Scientist: The target is a four helix bundle protein from Occallatibacter riparius: MDLSEAVYKLTVDFPNSELFGLTNQLRRASVSTASNIAEGYGKCTRGEYVQFLGHARGSNFEVQTQLMLPKRLKFGSDQHRQNAERLSDEVSRMLVAIMTKLRK

The starting design is a 77-residue minibinder: QDKEELKKQVKKYLKKNGNYYDLLKFFKKILEKGEKKLPSAYKKGSKKAKKEAKEIKEILEIIIEVLEEEIEKKKKQ

Folding the sequences together gives this model.
């Protein structure tokens, strides 16, 4: 299950009142993470790709920050939240590895 | 040499007992999307632009390879 799928599964159980709030923000940030990595690859220059990876890290940081609210407010499954948190952290670690390689 | 260095770096950043299946799926989708969005400049572009696109592709493929190797190790344990 990729990051956007993990966030989708978590947010399915959010109150409908969050549809345009936390649910929307989490889904957008998770999609932006993947989109920036893929779009940067499609641009095909080293410098441009590093910039898109930086944007992906920012979007991924938004996911990590926004996941703190469902934990405190007890929205959604703890298991789905923990999966999203773990995957988001793993993606961030890989982005650092890629950016470090490309800046050499 | 450069490939093995990147594999070591990727393994260094992986979490112990992490969810490698989800991370693998994530990067496979990225590689597929990126290949679909390759600009015509890549296919008809300068030698430098083609070389850099191949390097980026190789980095993504190495991440996938490491993840597949780590998943296979867990199946044998």

How does it sit?

Colleague: Binder helix 2 lays L23, F26, F27 and I30 across a largely nonpolar target patch including I37, V91, M94 and I98. Helix 4 meets target Y41, R46 and Y49, while helix 1 runs past target A97 and K101. All structures and binding effects here are computed, not measured.

Scientist: Binder D2 and L6 touch target K101, and binder D22 meets target M1 and L87. How does binding shift with D2S+L6M+D22E?

Colleague: It is predicted to shift downward. S2 loses a salt bridge to target K101, and E22 a hydrogen bond to target M1's backbone. Either loss could matter.

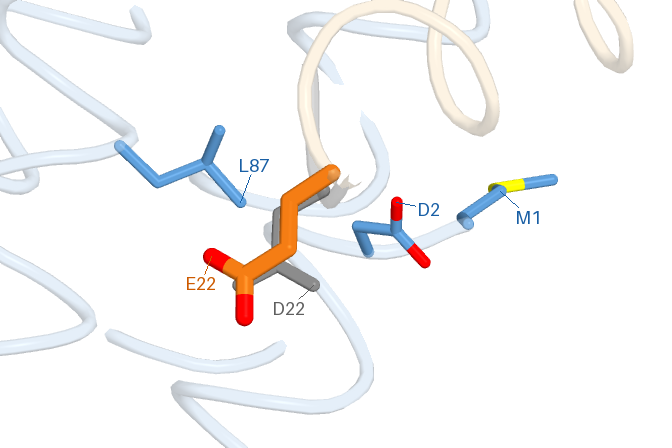
D22E near target M1, D2 and L87, with the old side chain gray, the new one orange and target residues blue. Each close-up shows one of several predicted models, with close polar atoms joined by dashes; the text counts only contacts that most of the models share.

Scientist: Binder F27 rests on target M94 and I98, K33 on target A38, and L60 on target Y41. Will the target be bound less tightly after F27M+K33S+L60A?

Colleague: Yes, far less tightly in the prediction. No reliable binding arrangement emerges, perhaps because too much nonpolar bulk is removed.

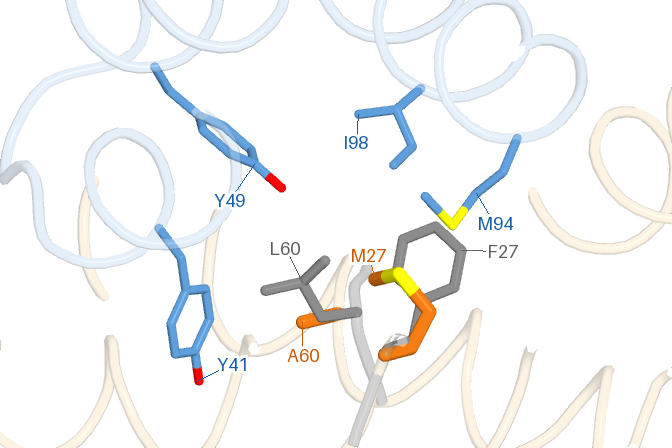
L60A and F27M with target Y41, Y49, M94 and I98.

Scientist: Binder Q9 hydrogen-bonds to target A97's backbone, while K25 touches target M1 and pairs with target E5. What happens if we go with Q9Y+K25T?

Colleague: Predicted binding improves, making this the best design so far and the basis for further swaps. Y9 keeps the hydrogen bond and lies against target A97 and K101, while T25 retains only target M1. The ring's added packing may help, though neither swap is tested alone.

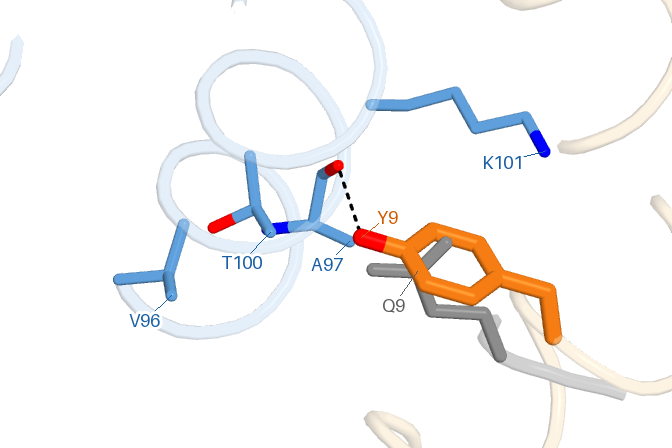
Q9Y with target V96, A97, T100 and K101.

Scientist: Binder E52 contacts target T45 and R46, and E55 forms a salt bridge with that arginine. Would E52D+E55Q mature affinity?

Colleague: No, predicted affinity stays about flat, so neither is kept. D52 preserves the contacts, including a backbone hydrogen bond. Q55 gives up the salt bridge, which seems dispensable.

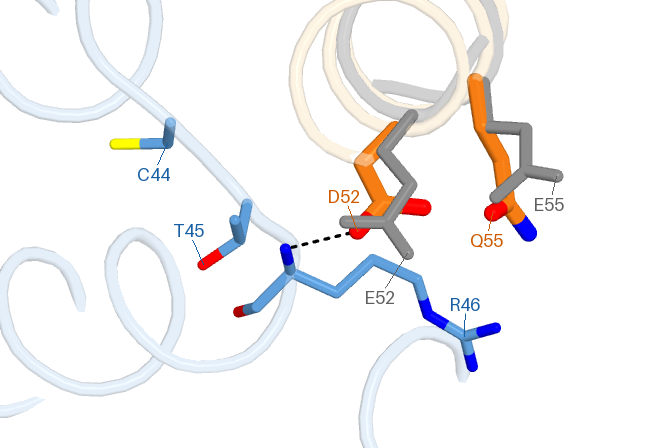
E52D and E55Q with target C44, T45 and R46.

Scientist: Binder Y13 covers target V96 and A97, and L14 touches target M94. Does Y13A+L14M make a weaker binder?

Colleague: Yes, much weaker by prediction. A13 meets target R93 and M94, M14 only grazes that methionine, and binder Y9 loses its hydrogen bond. Helix 1 may sit less well.

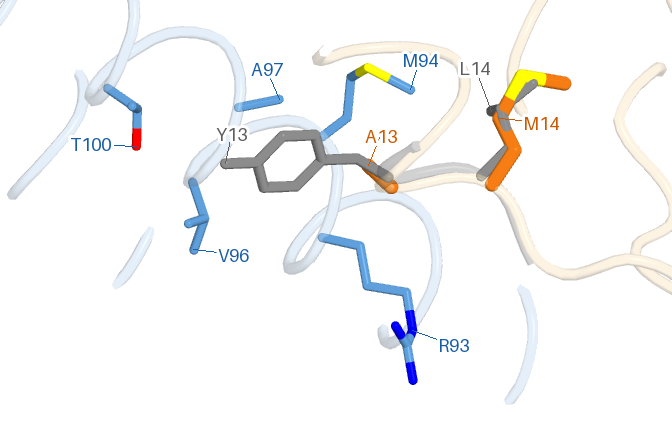
Y13A and L14M with target R93, M94, V96 and A97.

Scientist: Binder G18 brushes target E90, K29 forms salt bridges with target D2 and E5, and A53 grazes target C44. How does binding shift with G18K+K29N+A53D?

Colleague: Predicted binding shifts sharply downward. K18 adds little contact, N29 hydrogen-bonds to target D2, and D53 presses against target C44. Shielding that aspartate from water may be costly, but binder Y9 also loses its hydrogen bond.

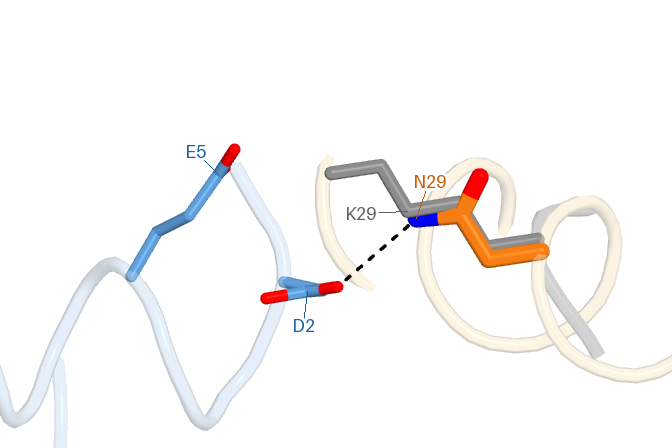
K29N with target D2 and E5.

Scientist: Binder K29 has those salt bridges, while L38 has no stable partner. Will the target be bound less tightly after K29A+L38S?

Colleague: No, about equally tightly as modelled, and neither is kept. Neither new residue makes lasting contact. The bridges may be expendable, or offset by a new one between binder K37 and target E39.

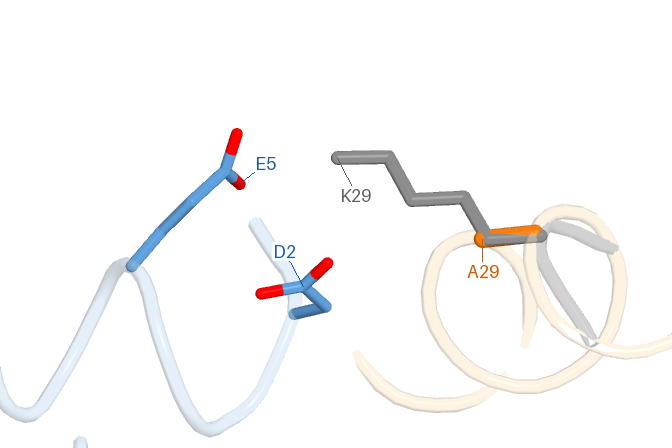
K29A with target D2 and E5.

Scientist: Binder L23 nestles among target L87, E90, V91 and M94, and I59 meets target I98 and L102. What happens with L23F+I59L?

Colleague: Predicted binding gets much weaker, and the binder's placement becomes uncertain. The ring may crowd a leucine-sized site, although altered branching at binder position 59 could contribute.

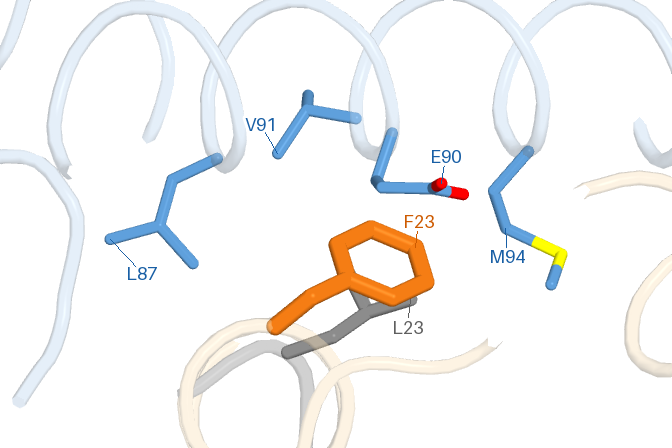
L23F with target L87, E90, V91 and M94.

Scientist: With binder K29 pairing with target D2 and E5, and L60 against target Y41, would K29Y+L60I mature affinity?

Colleague: No, it badly erodes predicted affinity. Y29 moves to target A34 and I60 still meets target Y41, but binder I59 leaves target I98 and binder E35 loses its hydrogen bond to target Y41. Since the K29A design holds up, disturbed packing seems likelier than lost charge.

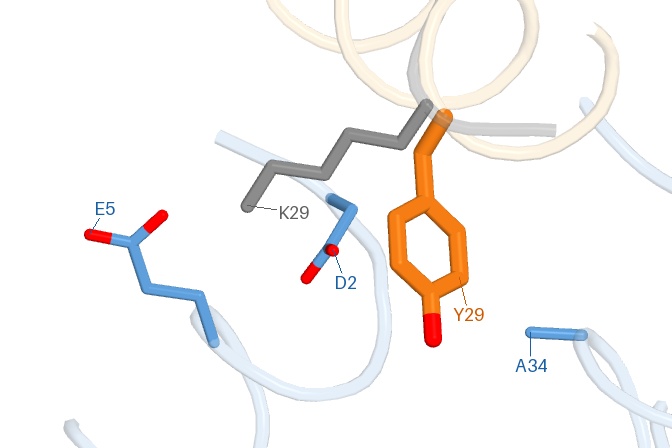
K29Y with target D2, E5 and A34.

Scientist: Binder Y13 lies on target V96 and A97, G45 has no regular contact, and E52 meets target T45 and R46. Does Y13N+G45L+E52D make a weaker binder?

Colleague: No, a stronger one by prediction, and it becomes the best design so far. N13 keeps target A97, L45 reaches target K43, and D52 holds the same partners. Binder K33 also gains a hydrogen bond to target S35. Leucine against the lysine's hydrocarbon stem plausibly helps, but its share isn't isolated.

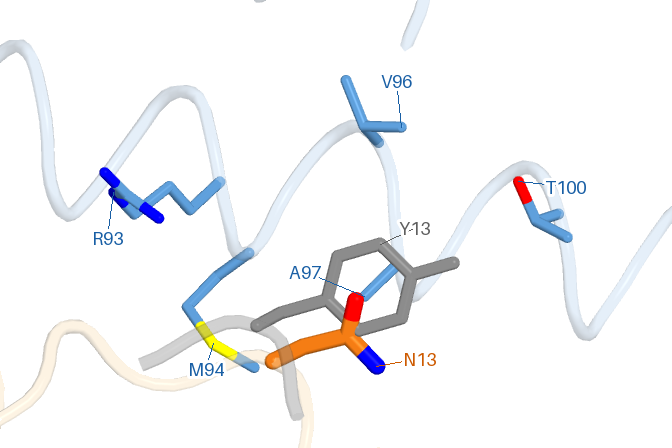
Y13N with target R93, M94, V96 and A97.

Scientist: Binder F26 sits among target D2, L3, A34, I37 and V91. L38 now touches target G42 and K43, and A41 that same lysine. How does binding shift with F26E+L38V+A41K?

Colleague: Steeply downward in the prediction, with no dependable placement. Putting a charge into a mostly nonpolar pocket is a likely cost.

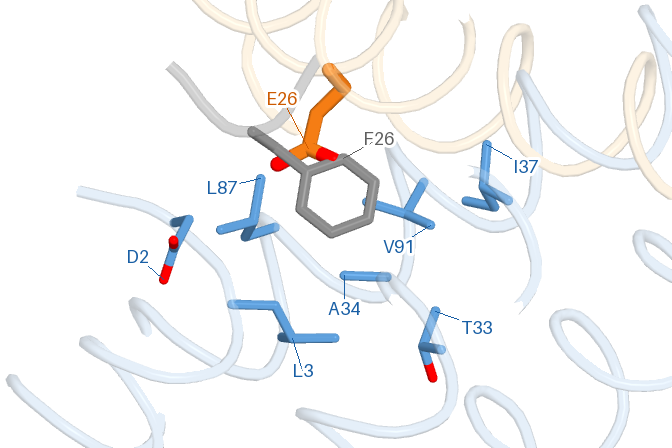
F26E overlaid on the earlier design's pose, with target L3, A34, I37 and V91.

Scientist: Binder Y42 skims target G42. I56 and L60 both contact target Y41 and Y49, with I56 also reaching target C44 and L102. Will the target be bound less tightly after Y42W+I56F+L60R?

Colleague: Yes, far less tightly as computed. The new contacts can't be trusted, but extra bulk and charge probably fit poorly against those target tyrosines.

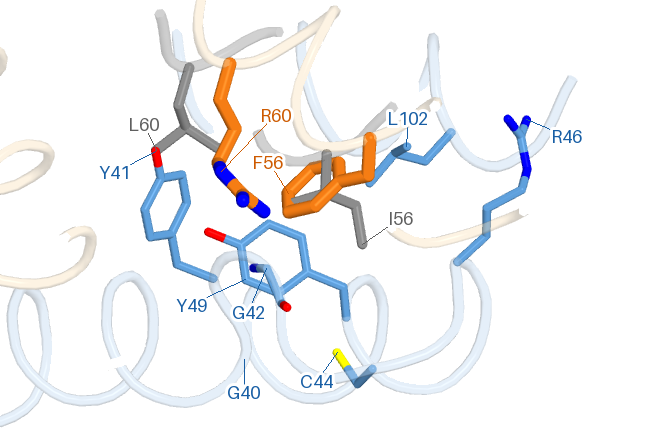
I56F and L60R overlaid on the earlier design's pose, with target Y41, C44, Y49 and L102.

Scientist: Binder K15 pairs with target D89, L23 rests on target L87, E90 and V91, and G34's backbone hydrogen-bonds to target K43. What happens with K15Q+L23Q+G34Y?

Colleague: Binding is expected to weaken greatly, and no convincing complex forms. A polar amide may suit the leucine's site badly, though losing the charge or the glycine could also hurt.

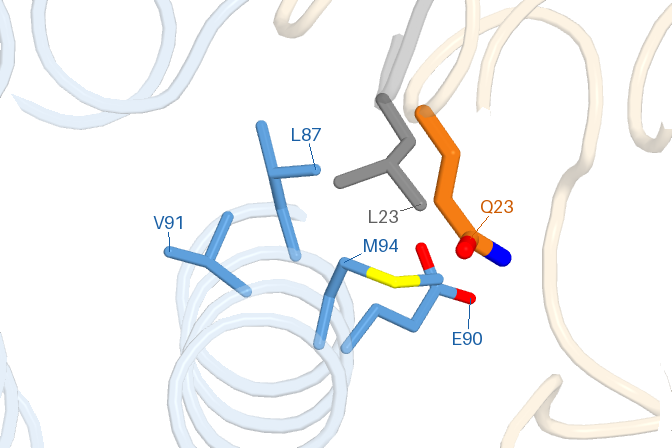
L23Q with target L87, E90, V91 and M94.

Scientist: Binder L6 grazes target K101, L45 touches target K43, and I63 meets target M94 and I98. Would L6E+L45W+I63P mature affinity?

Colleague: No, predicted affinity erodes severely, leaving the binding arrangement unresolved. Proline lacks the backbone hydrogen a helix needs, so it may distort binder helix 4.

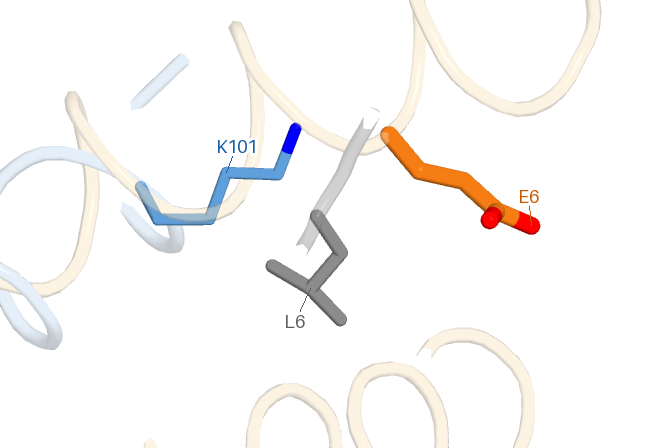
L6E overlaid on the earlier design's pose, with target K101.

Scientist: Binder L38 and A41 both lean on target K43. Does L38V+A41K, without F26E, make a weaker binder?

Colleague: Yes, weaker as modelled. V38 moves to target Y41 and C44, and K41 finds no steady partner, suggesting a poorer fit to the target loop. The drop is larger with F26E included, so that swap appears harmful in its own right.

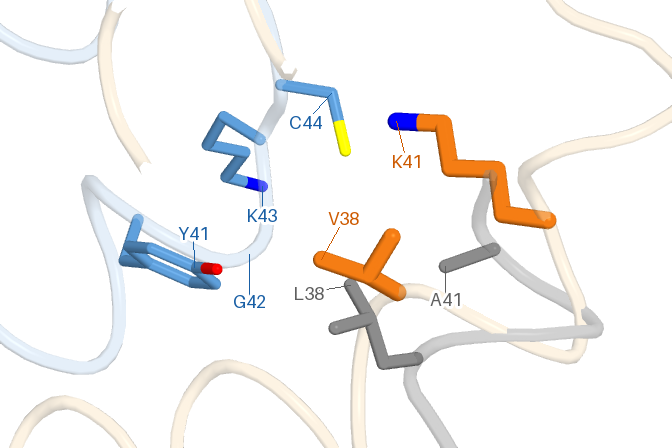
L38V and A41K with target Y41, G42, K43 and C44.

Scientist: Binder K33 hydrogen-bonds to target S35, E35 to target Y41, and D52 to target R46's backbone. How does binding shift with K33R+E35A+D52E?

Colleague: Predicted binding hardly shifts, so the best design so far stands. R33 and E52 preserve those bonds. A35 nearly loses touch with target Y41, but binder E61 now hydrogen-bonds to it, perhaps compensating.

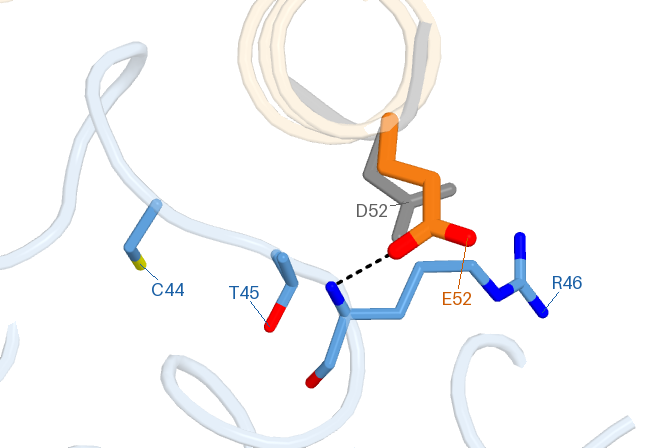
D52E with target C44, T45 and R46.

Scientist: Binder T25 touches target M1, L38 target G42 and K43, and L60 target Y41 and Y49. Will the target be bound less tightly after T25F+L38S+L60D?

Colleague: Yes, much less tightly by prediction. F25 adds target D2, S38 only skims the target loop, and binder K33 and G34 lose their hydrogen bonds. D60 still meets both tyrosines and hydrogen-bonds to target Y49, which probably doesn't repay burying its charge.

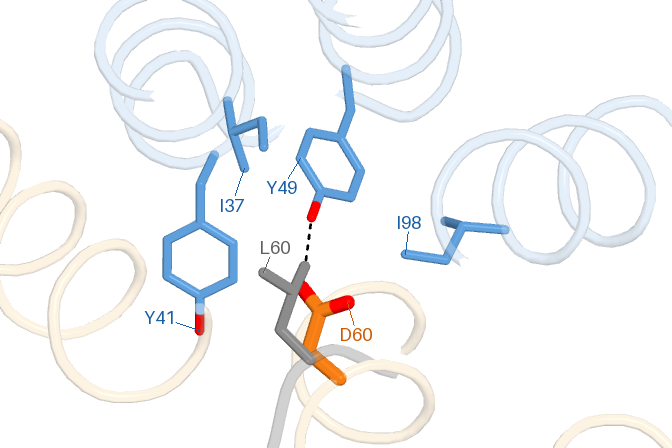
L60D with target I37, Y41, Y49 and I98.

Scientist: Which design comes out best overall?

Colleague: The one carrying Q9Y+Y13N+K25T+G45L+E52D, predicted to bind far better than the start: QDKEELKKYVKKNLKKNGNYYDLLTFFKKILEKGEKKLPSAYKKLSKKAKKDAKEIKEILEIIIEVLEEEIEKKKKQ

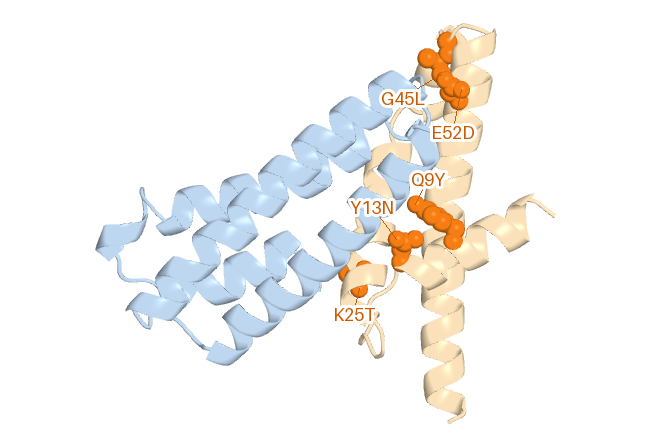
The final complex, with the target pale blue, the binder pale orange and side chains that differ from the start as orange spheres.

Scientist: So what does this target want from a binder?

Colleague: The predictions favor a closely fitted nonpolar center: aromatic F26 by target I37 and V91, leucine at 23 beside target L87, F27 and I63 on target M94 and I98, and aliphatic I56 and L60 against target Y41 and Y49. At the edges, they favor designs with Y9 along target A97 and K101, and L38, A41 and L45 around target K43. Because the swaps come in groups, most of these individual roles are inferences.

Binder position 52 accepts either acidic residue, and the salt bridges from binder K25, K29 and E55 look optional. The predictions argue against polar or charged groups in the center, larger rings at binder positions 23 and 56, and proline in helix 4. Every design that replaces binder L60, even with isoleucine, is predicted to bind far worse.